# Reading the interface of a VapC minibinder

The starting design is an 83-residue minibinder that lays its second helix against the bacterial ribonuclease VapC, with further contacts from its first and third helices and a loop.

Target: MIVLDTNVISELMREQPDANVKRWIKAQKPIHLAITAITIAEIQRGLARLPEGKRRTQLTVNFLNFIAEAFSGRIFPFDEEAVYRYGEIAAACESSGINTDAVNLMIAAIASSKQAAIATRNVKDFTGCNVAIINPWMDLPT

Starting binder: ESWLRILVRELREHIAVLDRAKGRRNTRAEKKALRDKFSFLRLQYHVADDDDPDAIALADEIERAFAAVKKLLAEVEARPNAD

Co-folded model of the target and the binder:
Amino acid sequence: MIVLDTNVISELMREQPDANVKRWIKAQKPIHLAITAITIAEIQRGLARLPEGKRRTQLTVNFLNFIAEAFSGRIFPFDEEAVYRYGEIAAACESSGINTDAVNLMIAAIASSKQAAIATRNVKDFTGCNVAIINPWMDLPT
Amino acid sequence: ESWLRILVRELREHIAVLDRAKGRRNTRAEKKALRDKFSFLRLQYHVADDDDPDAIALADEIERAFAAVKKLLAEVEARPNAD
Repeated sequence: MIVLDTNVISELMREQPDANVKRWIKAQKPIHLAITAITIAEIQRGLARLPEGKRRTQLTVNFLNFIAEAFSGRIFPFDEEAVYRYGEIAAACESSGINTDAVNLMIAAIASSKQAAIATRNVKDFTGCNVAIINPWMDLPT
Repeated sequence: ESWLRILVRELREHIAVLDRAKGRRNTRAEKKALRDKFSFLRLQYHVADDDDPDAIALADEIERAFAAVKKLLAEVEARPNAD
């Protein structure tokens, strides 16, 4: 199980997503990819800040349709199990000298509660949080 | 074999699987697997290259196939669970 961080989803929504990210997605299996409700909230917040108009409407419709179809049944909430893991994850990141904001700590806690890795561009944001980290932008050896 | 031709074949196969599945009751696990396959194929199409001539040539067929999968999947999911 791999939880896709907000920057991976944002990349997939670009007109021309990074070729390495697309290749990495193409190589995955259906049961391995998930997102969090936190990521949906972050992207919705960014969309709501855009000026009202056709562009905002189109981006919002495209995002909601994409999430509903590609991740139905694999959108993980910040639930009770994740809540209990949050304190441990925060302490581990702080002990490692990593200054991780609350949003990333919640994503890490959700991923930990599902025994999932995190796919992200910002590897340093999760280093020391005791979660496995994958960077889809890197050209990995076969 | 081109990546989009593989996607079209996978969609046609999934339509056939769903046609068979709608004729019986399915377990919760079977329904989840059928929906997960749809979600995976939708993600695979999302990452397809826009400038591929096969992408343009096959676009209507692919979109109709996704519409058929969604309709069949809803029919399968509407029946009571077998478990």

None of these binders was made or assayed, so every structure and outcome is a prediction.

## 1. Glutamine 44 to phenylalanine

Binder Gln44, in helix 2, grazes target Ile25 and Lys26. What does an aromatic ring do here?

Predicted binding is reduced, and the starting design remains the incumbent, the best so far. The mutant cannot be placed reliably, which may mean that this marginal position prefers a polar residue.

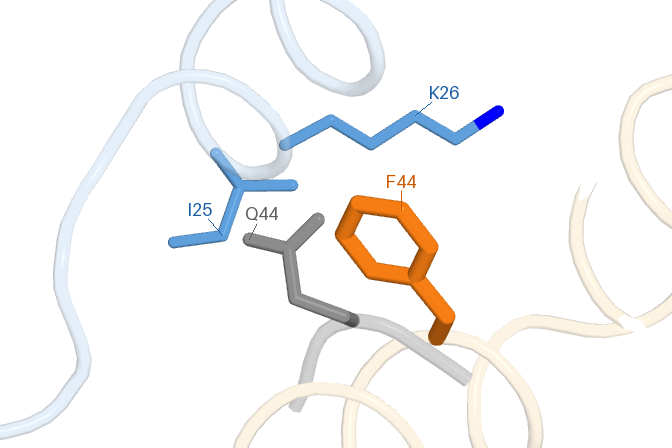
Gln44 to Phe near target Ile25 and Lys26, with the old side chain gray, the new one orange and target residues blue. In every panel, a dashed line is a polar contact in that particular model; the discussion ignores those that don't recur across predictions.

## 2. Phenylalanine 40 to glutamate

Phe40, in helix 2, rests against target Lys29 and Pro30. How does a smaller, acidic residue compare?

Predicted binding is greatly improved, and this mutant becomes the incumbent. Glu40 keeps the Pro30 contact, while binder Arg42 gains packing against target Phe66 and Ala70. Removing the ring may let the helix sit better.

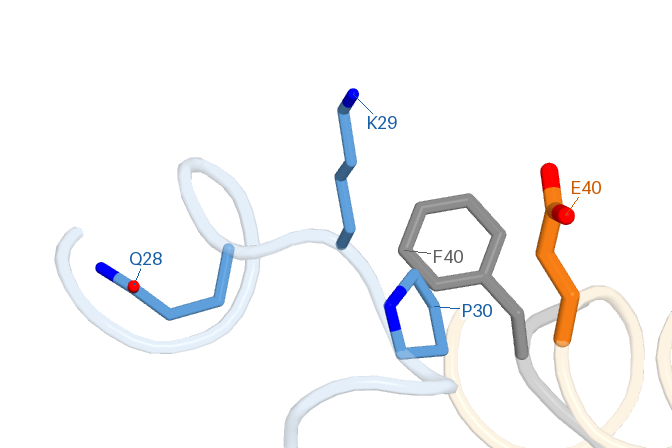
Phe40 to Glu beside target Gln28, Lys29 and Pro30.

## 3. Arginine 42 to valine

Arg42, in helix 2, touches target Phe66 and Ala70 and forms a salt bridge with Glu69. What follows if it becomes short and nonpolar?

Predicted binding is essentially unchanged, so the incumbent stays. Val42 still meets Glu69 and Ala70. Target Lys22 trades its salt bridge from binder Asp49 to Asp50 and gains a hydrogen bond to the binder's Ala48 backbone, perhaps offsetting the lost Glu69 bridge.

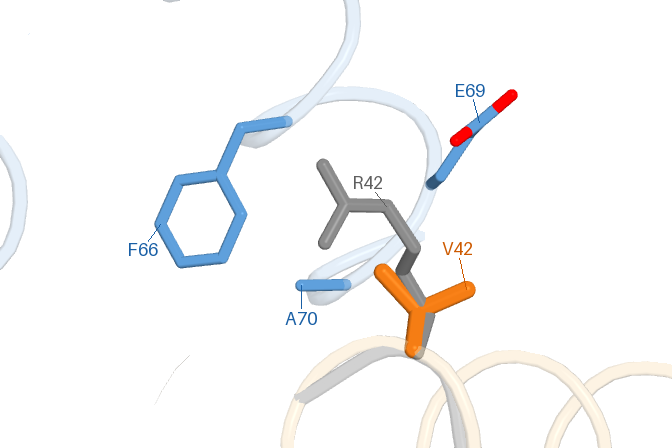
Arg42 to Val with target Phe66, Glu69 and Ala70.

## 4. Valine 47 to tyrosine

Val47, in helix 2, sits against target Ile25 and Lys26, and its backbone hydrogen-bonds to the latter. How does tyrosine fare?

The mutation sharply reduces predicted binding and is dropped. No dependable binding mode emerges, plausibly because the ring overfills the space.

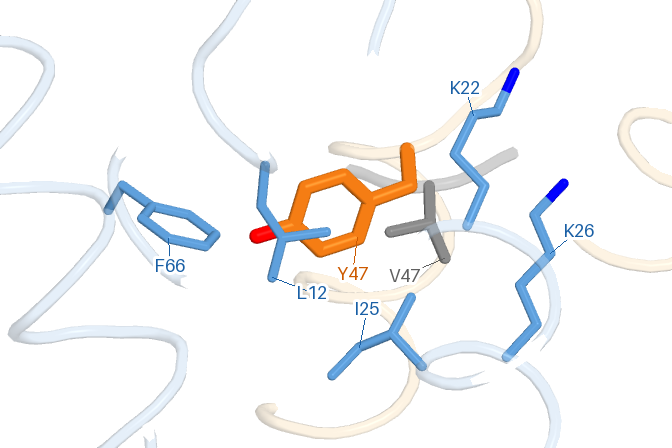
Val47 to Tyr among target Leu12, Lys22, Ile25, Lys26 and Phe66.

## 5. Lysine 70 to arginine

From helix 3, Lys70 forms a salt bridge with target Glu69. Does the choice of positive residue matter?

Predicted binding is improved, and Arg70 joins the incumbent. The same bridge persists, so arginine's longer reach and broader charged group may simply give it better geometry.

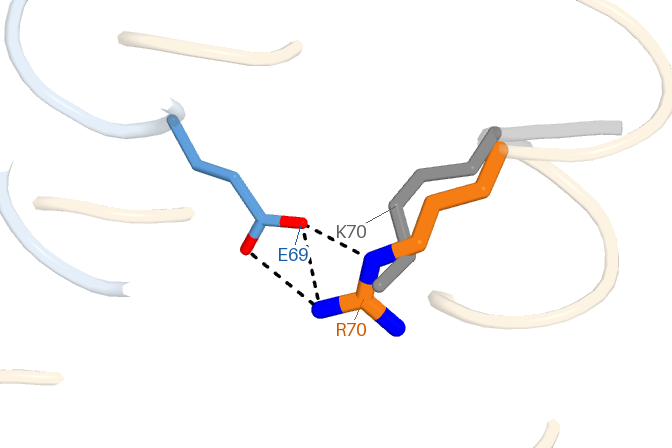
Lys70 to Arg opposite target Glu69.

## 6. Arginine 70 to histidine

Arg70 now pairs with target Glu69. What happens with histidine in its place?

Predicted binding is greatly reduced, and arginine stays. The mutant's placement is uncertain. Histidine, shorter and mostly neutral, probably cannot maintain the bridge.

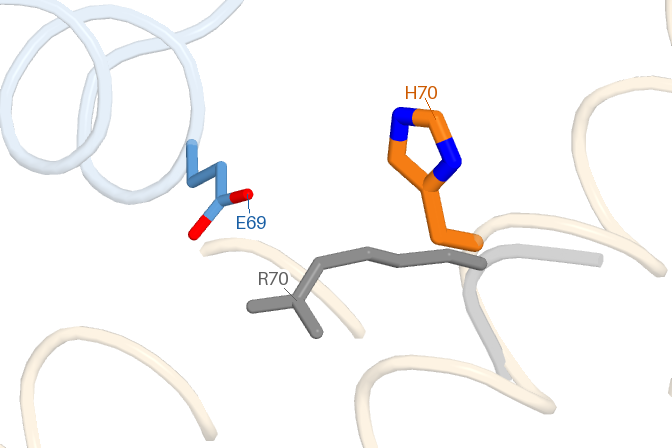
Arg70 to His opposite target Glu69.

## 7. Histidine 46 to isoleucine

His46, in helix 2, contacts target Leu12 and Phe66 and hydrogen-bonds to the Leu12 backbone. How does a purely hydrophobic residue suit these neighbours?

With predicted binding much reduced, the incumbent stands. Ile46 retains only Phe66, and binder Leu43 loses target Ile25, although Arg70 gains packing with Glu69. Isoleucine's side chain cannot hydrogen-bond, which likely removes an anchor.

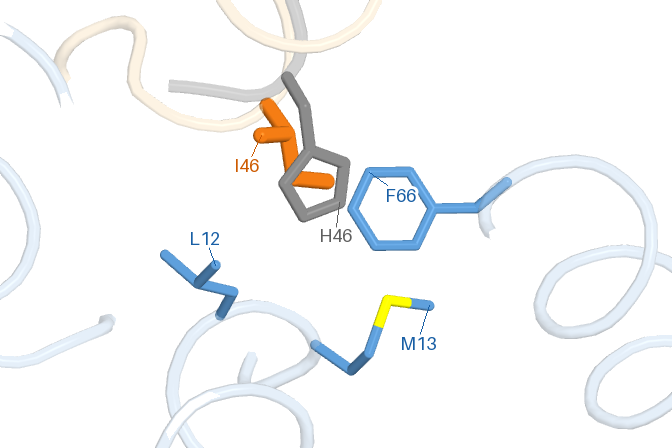
His46 to Ile near target Leu12, Met13 and Phe66.

## 8. Arginine 70 to tyrosine

What if Arg70, the partner of target Glu69, becomes tyrosine, which can donate a hydrogen bond?

Predicted binding is heavily reduced, so Arg70 is kept. The model finds no convincing arrangement. As with histidine, the likely deficit is a positive charge on a long side chain.

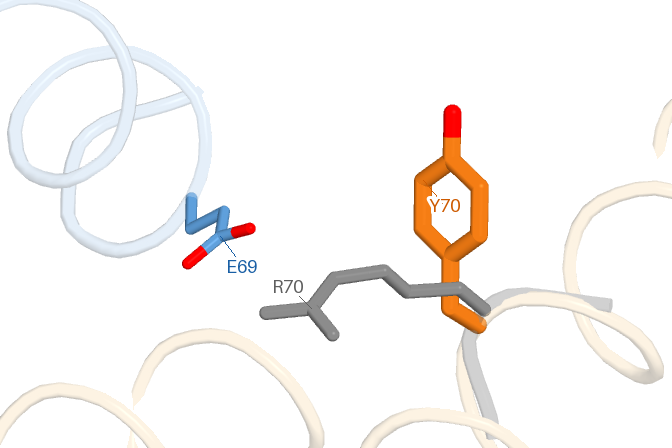
Arg70 to Tyr opposite target Glu69.

## 9. Arginine 42 to glutamate

Arg42 lies against target Phe66 and Ala70 and pairs with Glu69. What does reversing its charge do?

It greatly reduces predicted binding and is not retained. The binder docks differently, with Glu42 against target Leu50. Since neutral valine is tolerated, repulsion from Glu69 is a likelier cause than the missing bridge.

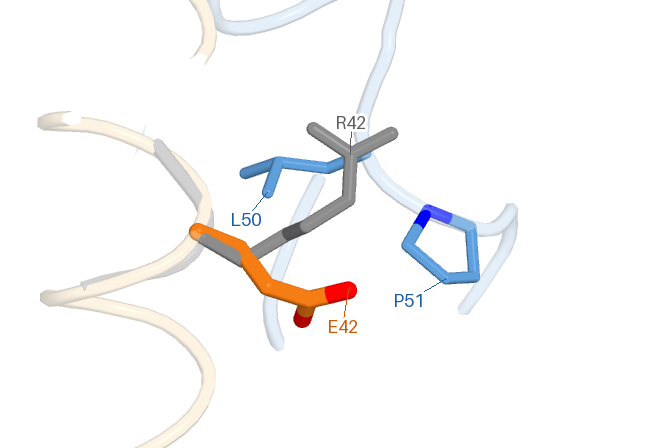
Arg42 to Glu near target Leu50 and Pro51, with the old binder overlaid on the new pose.

## 10. Leucine 43 to arginine

Leu43, in helix 2, nestles among target Ile25, Pro30, Phe66 and Ala70. How does a longer, charged residue do?

Predicted binding is strongly reduced, and leucine remains. No trustworthy pose results, probably because burying a charge among nonpolar groups is costly.

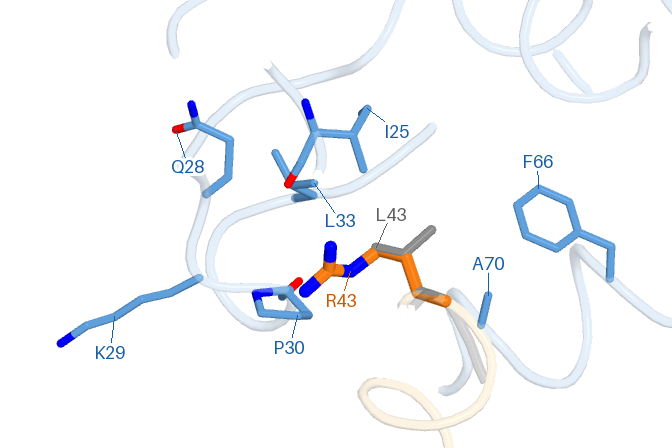
Leu43 to Arg, overlaid on the earlier pose, with target residues including Ile25, Pro30, Phe66 and Ala70.

## 11. Aspartate 50 to proline

Asp50, in the loop after helix 2, has no lasting contact with the target. What is the effect of proline?

Predicted binding is reduced, leaving the incumbent in place. Pro50 only brushes target Lys22, and binder Asp49 loses a salt bridge with Lys26. A stiffer loop may misplace that neighbour.

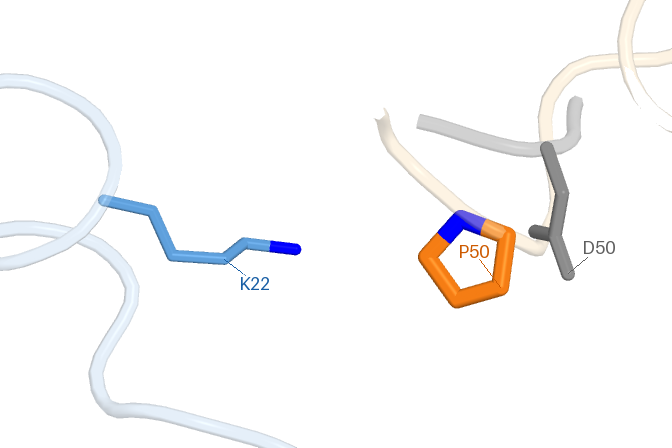
Asp50 to Pro near target Lys22.

## 12. Glutamate 40 to valine

Glu40 leans on target Pro30. How does a compact hydrophobic residue compare?

The mutation improves predicted binding and is carried forward. Val40 reaches both Pro30 and Ile31, a nonpolar match that apparently outweighs losses elsewhere: binder Ser39 gives up its hydrogen bond to the target's Glu69 backbone, Arg42 leaves Phe66, and Leu43 leaves Ile25. Glutamate's earlier advantage therefore probably owes more to size than to charge.

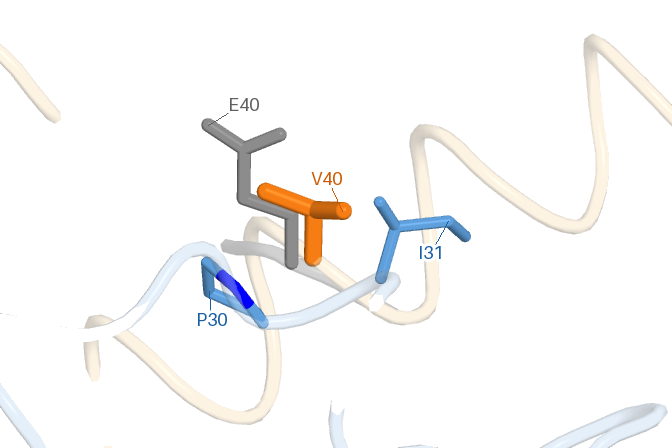
Glu40 to Val beside target Pro30 and Ile31.

## 13. Phenylalanine 38 to methionine

Phe38, in helix 2, lies against target Glu69. What comes of exchanging its ring for a flexible chain?

Predicted binding is greatly reduced, and the ring stays. Met38 still touches Glu69. Binder Val40 loses target Ile31, while Ser39 gains a hydrogen bond to the Ala70 backbone and His46 gains packing with Leu12. These mixed changes do not explain so large a drop.

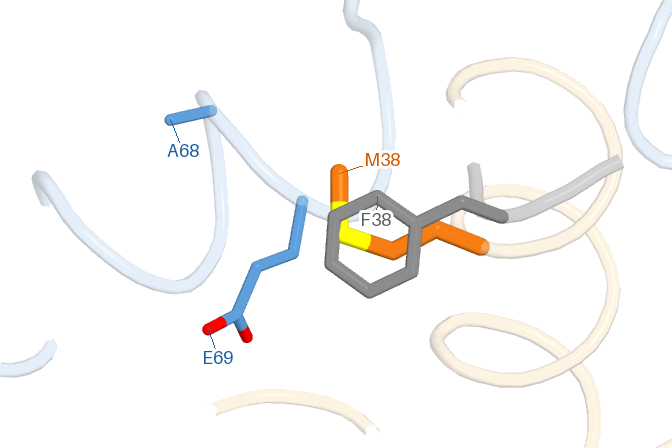
Phe38 to Met near target Ala68 and Glu69.

## 14. Leucine 43 to lysine

Leu43 now contacts target Pro30, Phe66 and Ala70. How does lysine, slimmer than arginine, fare?

Predicted binding is again severely reduced, and the incumbent holds. The complex cannot be modelled with confidence, consistent with a nonpolar site that rejects either positive residue.

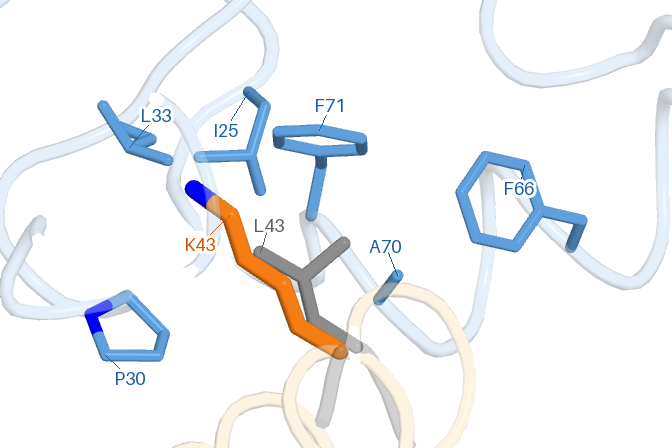
Leu43 to Lys, overlaid on the earlier pose, with target residues including Pro30, Phe66 and Ala70.

## 15. Valine 47 to aspartate

Val47 touches target Ile25 and Lys26. What does an acid do beside that lysine?

It greatly reduces predicted binding, so valine is kept. No reliable pose is found. Taken with the tyrosine mutant, this suggests a need for a small nonpolar group against Ile25 and the lysine's hydrocarbon stem.

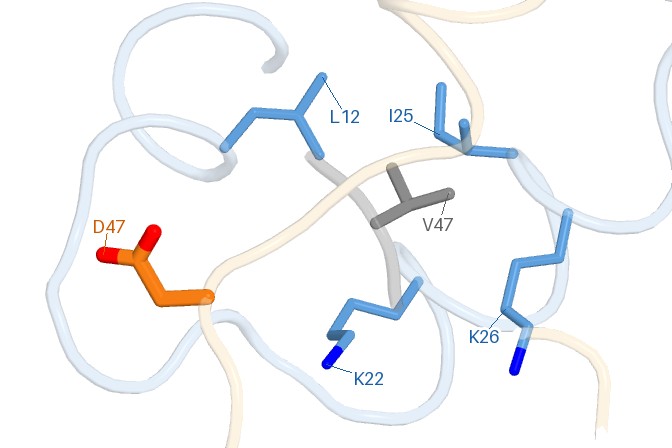
Val47 to Asp, overlaid on the earlier pose, among target Leu12, Lys22, Ile25 and Lys26.

## 16. Alanine 48 to aspartate

The backbone of loop residue Ala48 hydrogen-bonds to target Lys22. What does adding a negative charge bring?

Predicted binding is reduced, and alanine stays. Asp48 makes no persistent contact, and binder Trp3 loses target Lys26. The acid may shift the loop instead of pairing with a lysine.

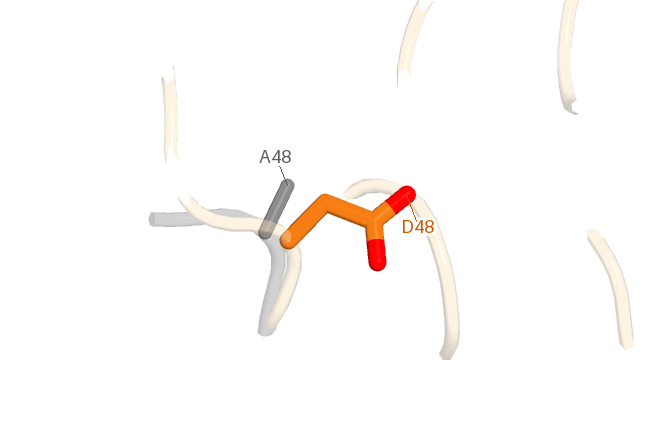
Ala48 to Asp, with no target residue close enough to draw.

## 17. Aspartate 36 to serine

Asp36, in helix 2, meets target Ile31. How does a small, neutral residue compare?

Predicted binding is about unchanged, and the incumbent is retained. Ser36 only skims target Ile31 and Arg74, suggesting that the acid contributes little here.

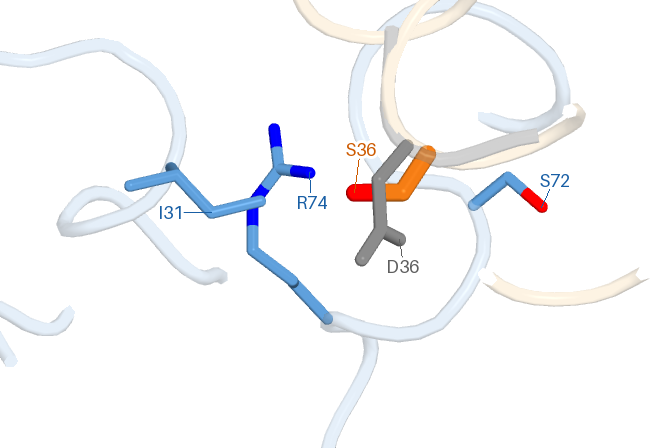
Asp36 to Ser near target Ile31, Ser72 and Arg74.

## 18. Glutamine 44 to isoleucine

Gln44 now makes glancing contact with target Pro30. What does a branched hydrophobic residue do?

Predicted binding is sharply reduced, so glutamine remains. Ile44 touches Pro30 just as lightly. Binder Ala48 loses its hydrogen bond to target Lys22, although Arg42 gains packing with Phe66 and His46 with Leu12. The lost bond may matter, and both mutants at this position point to a preference for polarity.

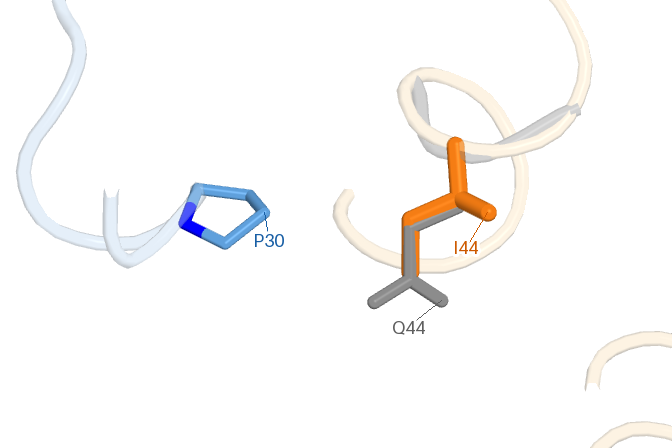
Gln44 to Ile near target Pro30.

## What this target wants from a binder

The best design carries three mutations' combined result at two positions: phenylalanine 40 to valine, by way of glutamate, and lysine 70 to arginine. Its predicted binding is greatly improved over the start, and its interface is modelled confidently.

Final binder: ESWLRILVRELREHIAVLDRAKGRRNTRAEKKALRDKFSVLRLQYHVADDDDPDAIALADEIERAFAAVRKLLAEVEARPNAD

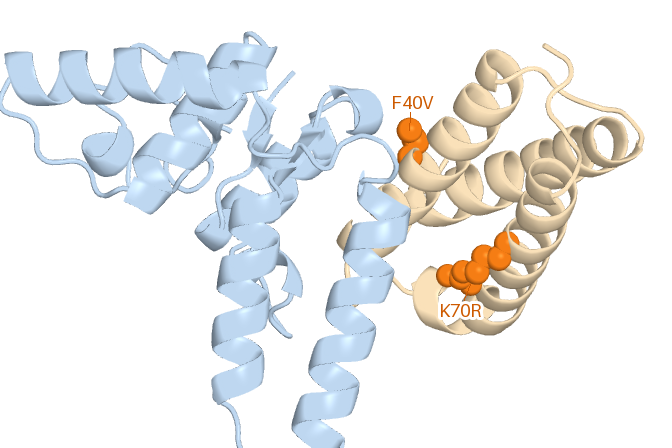
The final complex, with the target pale blue, the binder pale orange, and Val40 and Arg70 as orange spheres.

The predictions favor a nonpolar core along binder helix 2: compact Val40 against target Pro30 and Ile31, Leu43 against Pro30, Phe66 and Ala70, and small Val47 against Ile25 and Lys26. Around it, they favor binder His46 hydrogen-bonded to the target's Leu12 backbone, Phe38 against target Glu69, and a long positive residue, preferably arginine, reaching that glutamate from binder position 70. They also favor keeping polar Gln44 and the binder loop from Ala48 to Asp50, which engages target Lys22 and Lys26.

On the binder, serine at 36 and valine at 42 appear tolerated. The predictions argue against positive charge at 43, an acid at 42, 47 or 48, a large ring at 40 or 47, hydrophobic residues at 44, and proline at 50.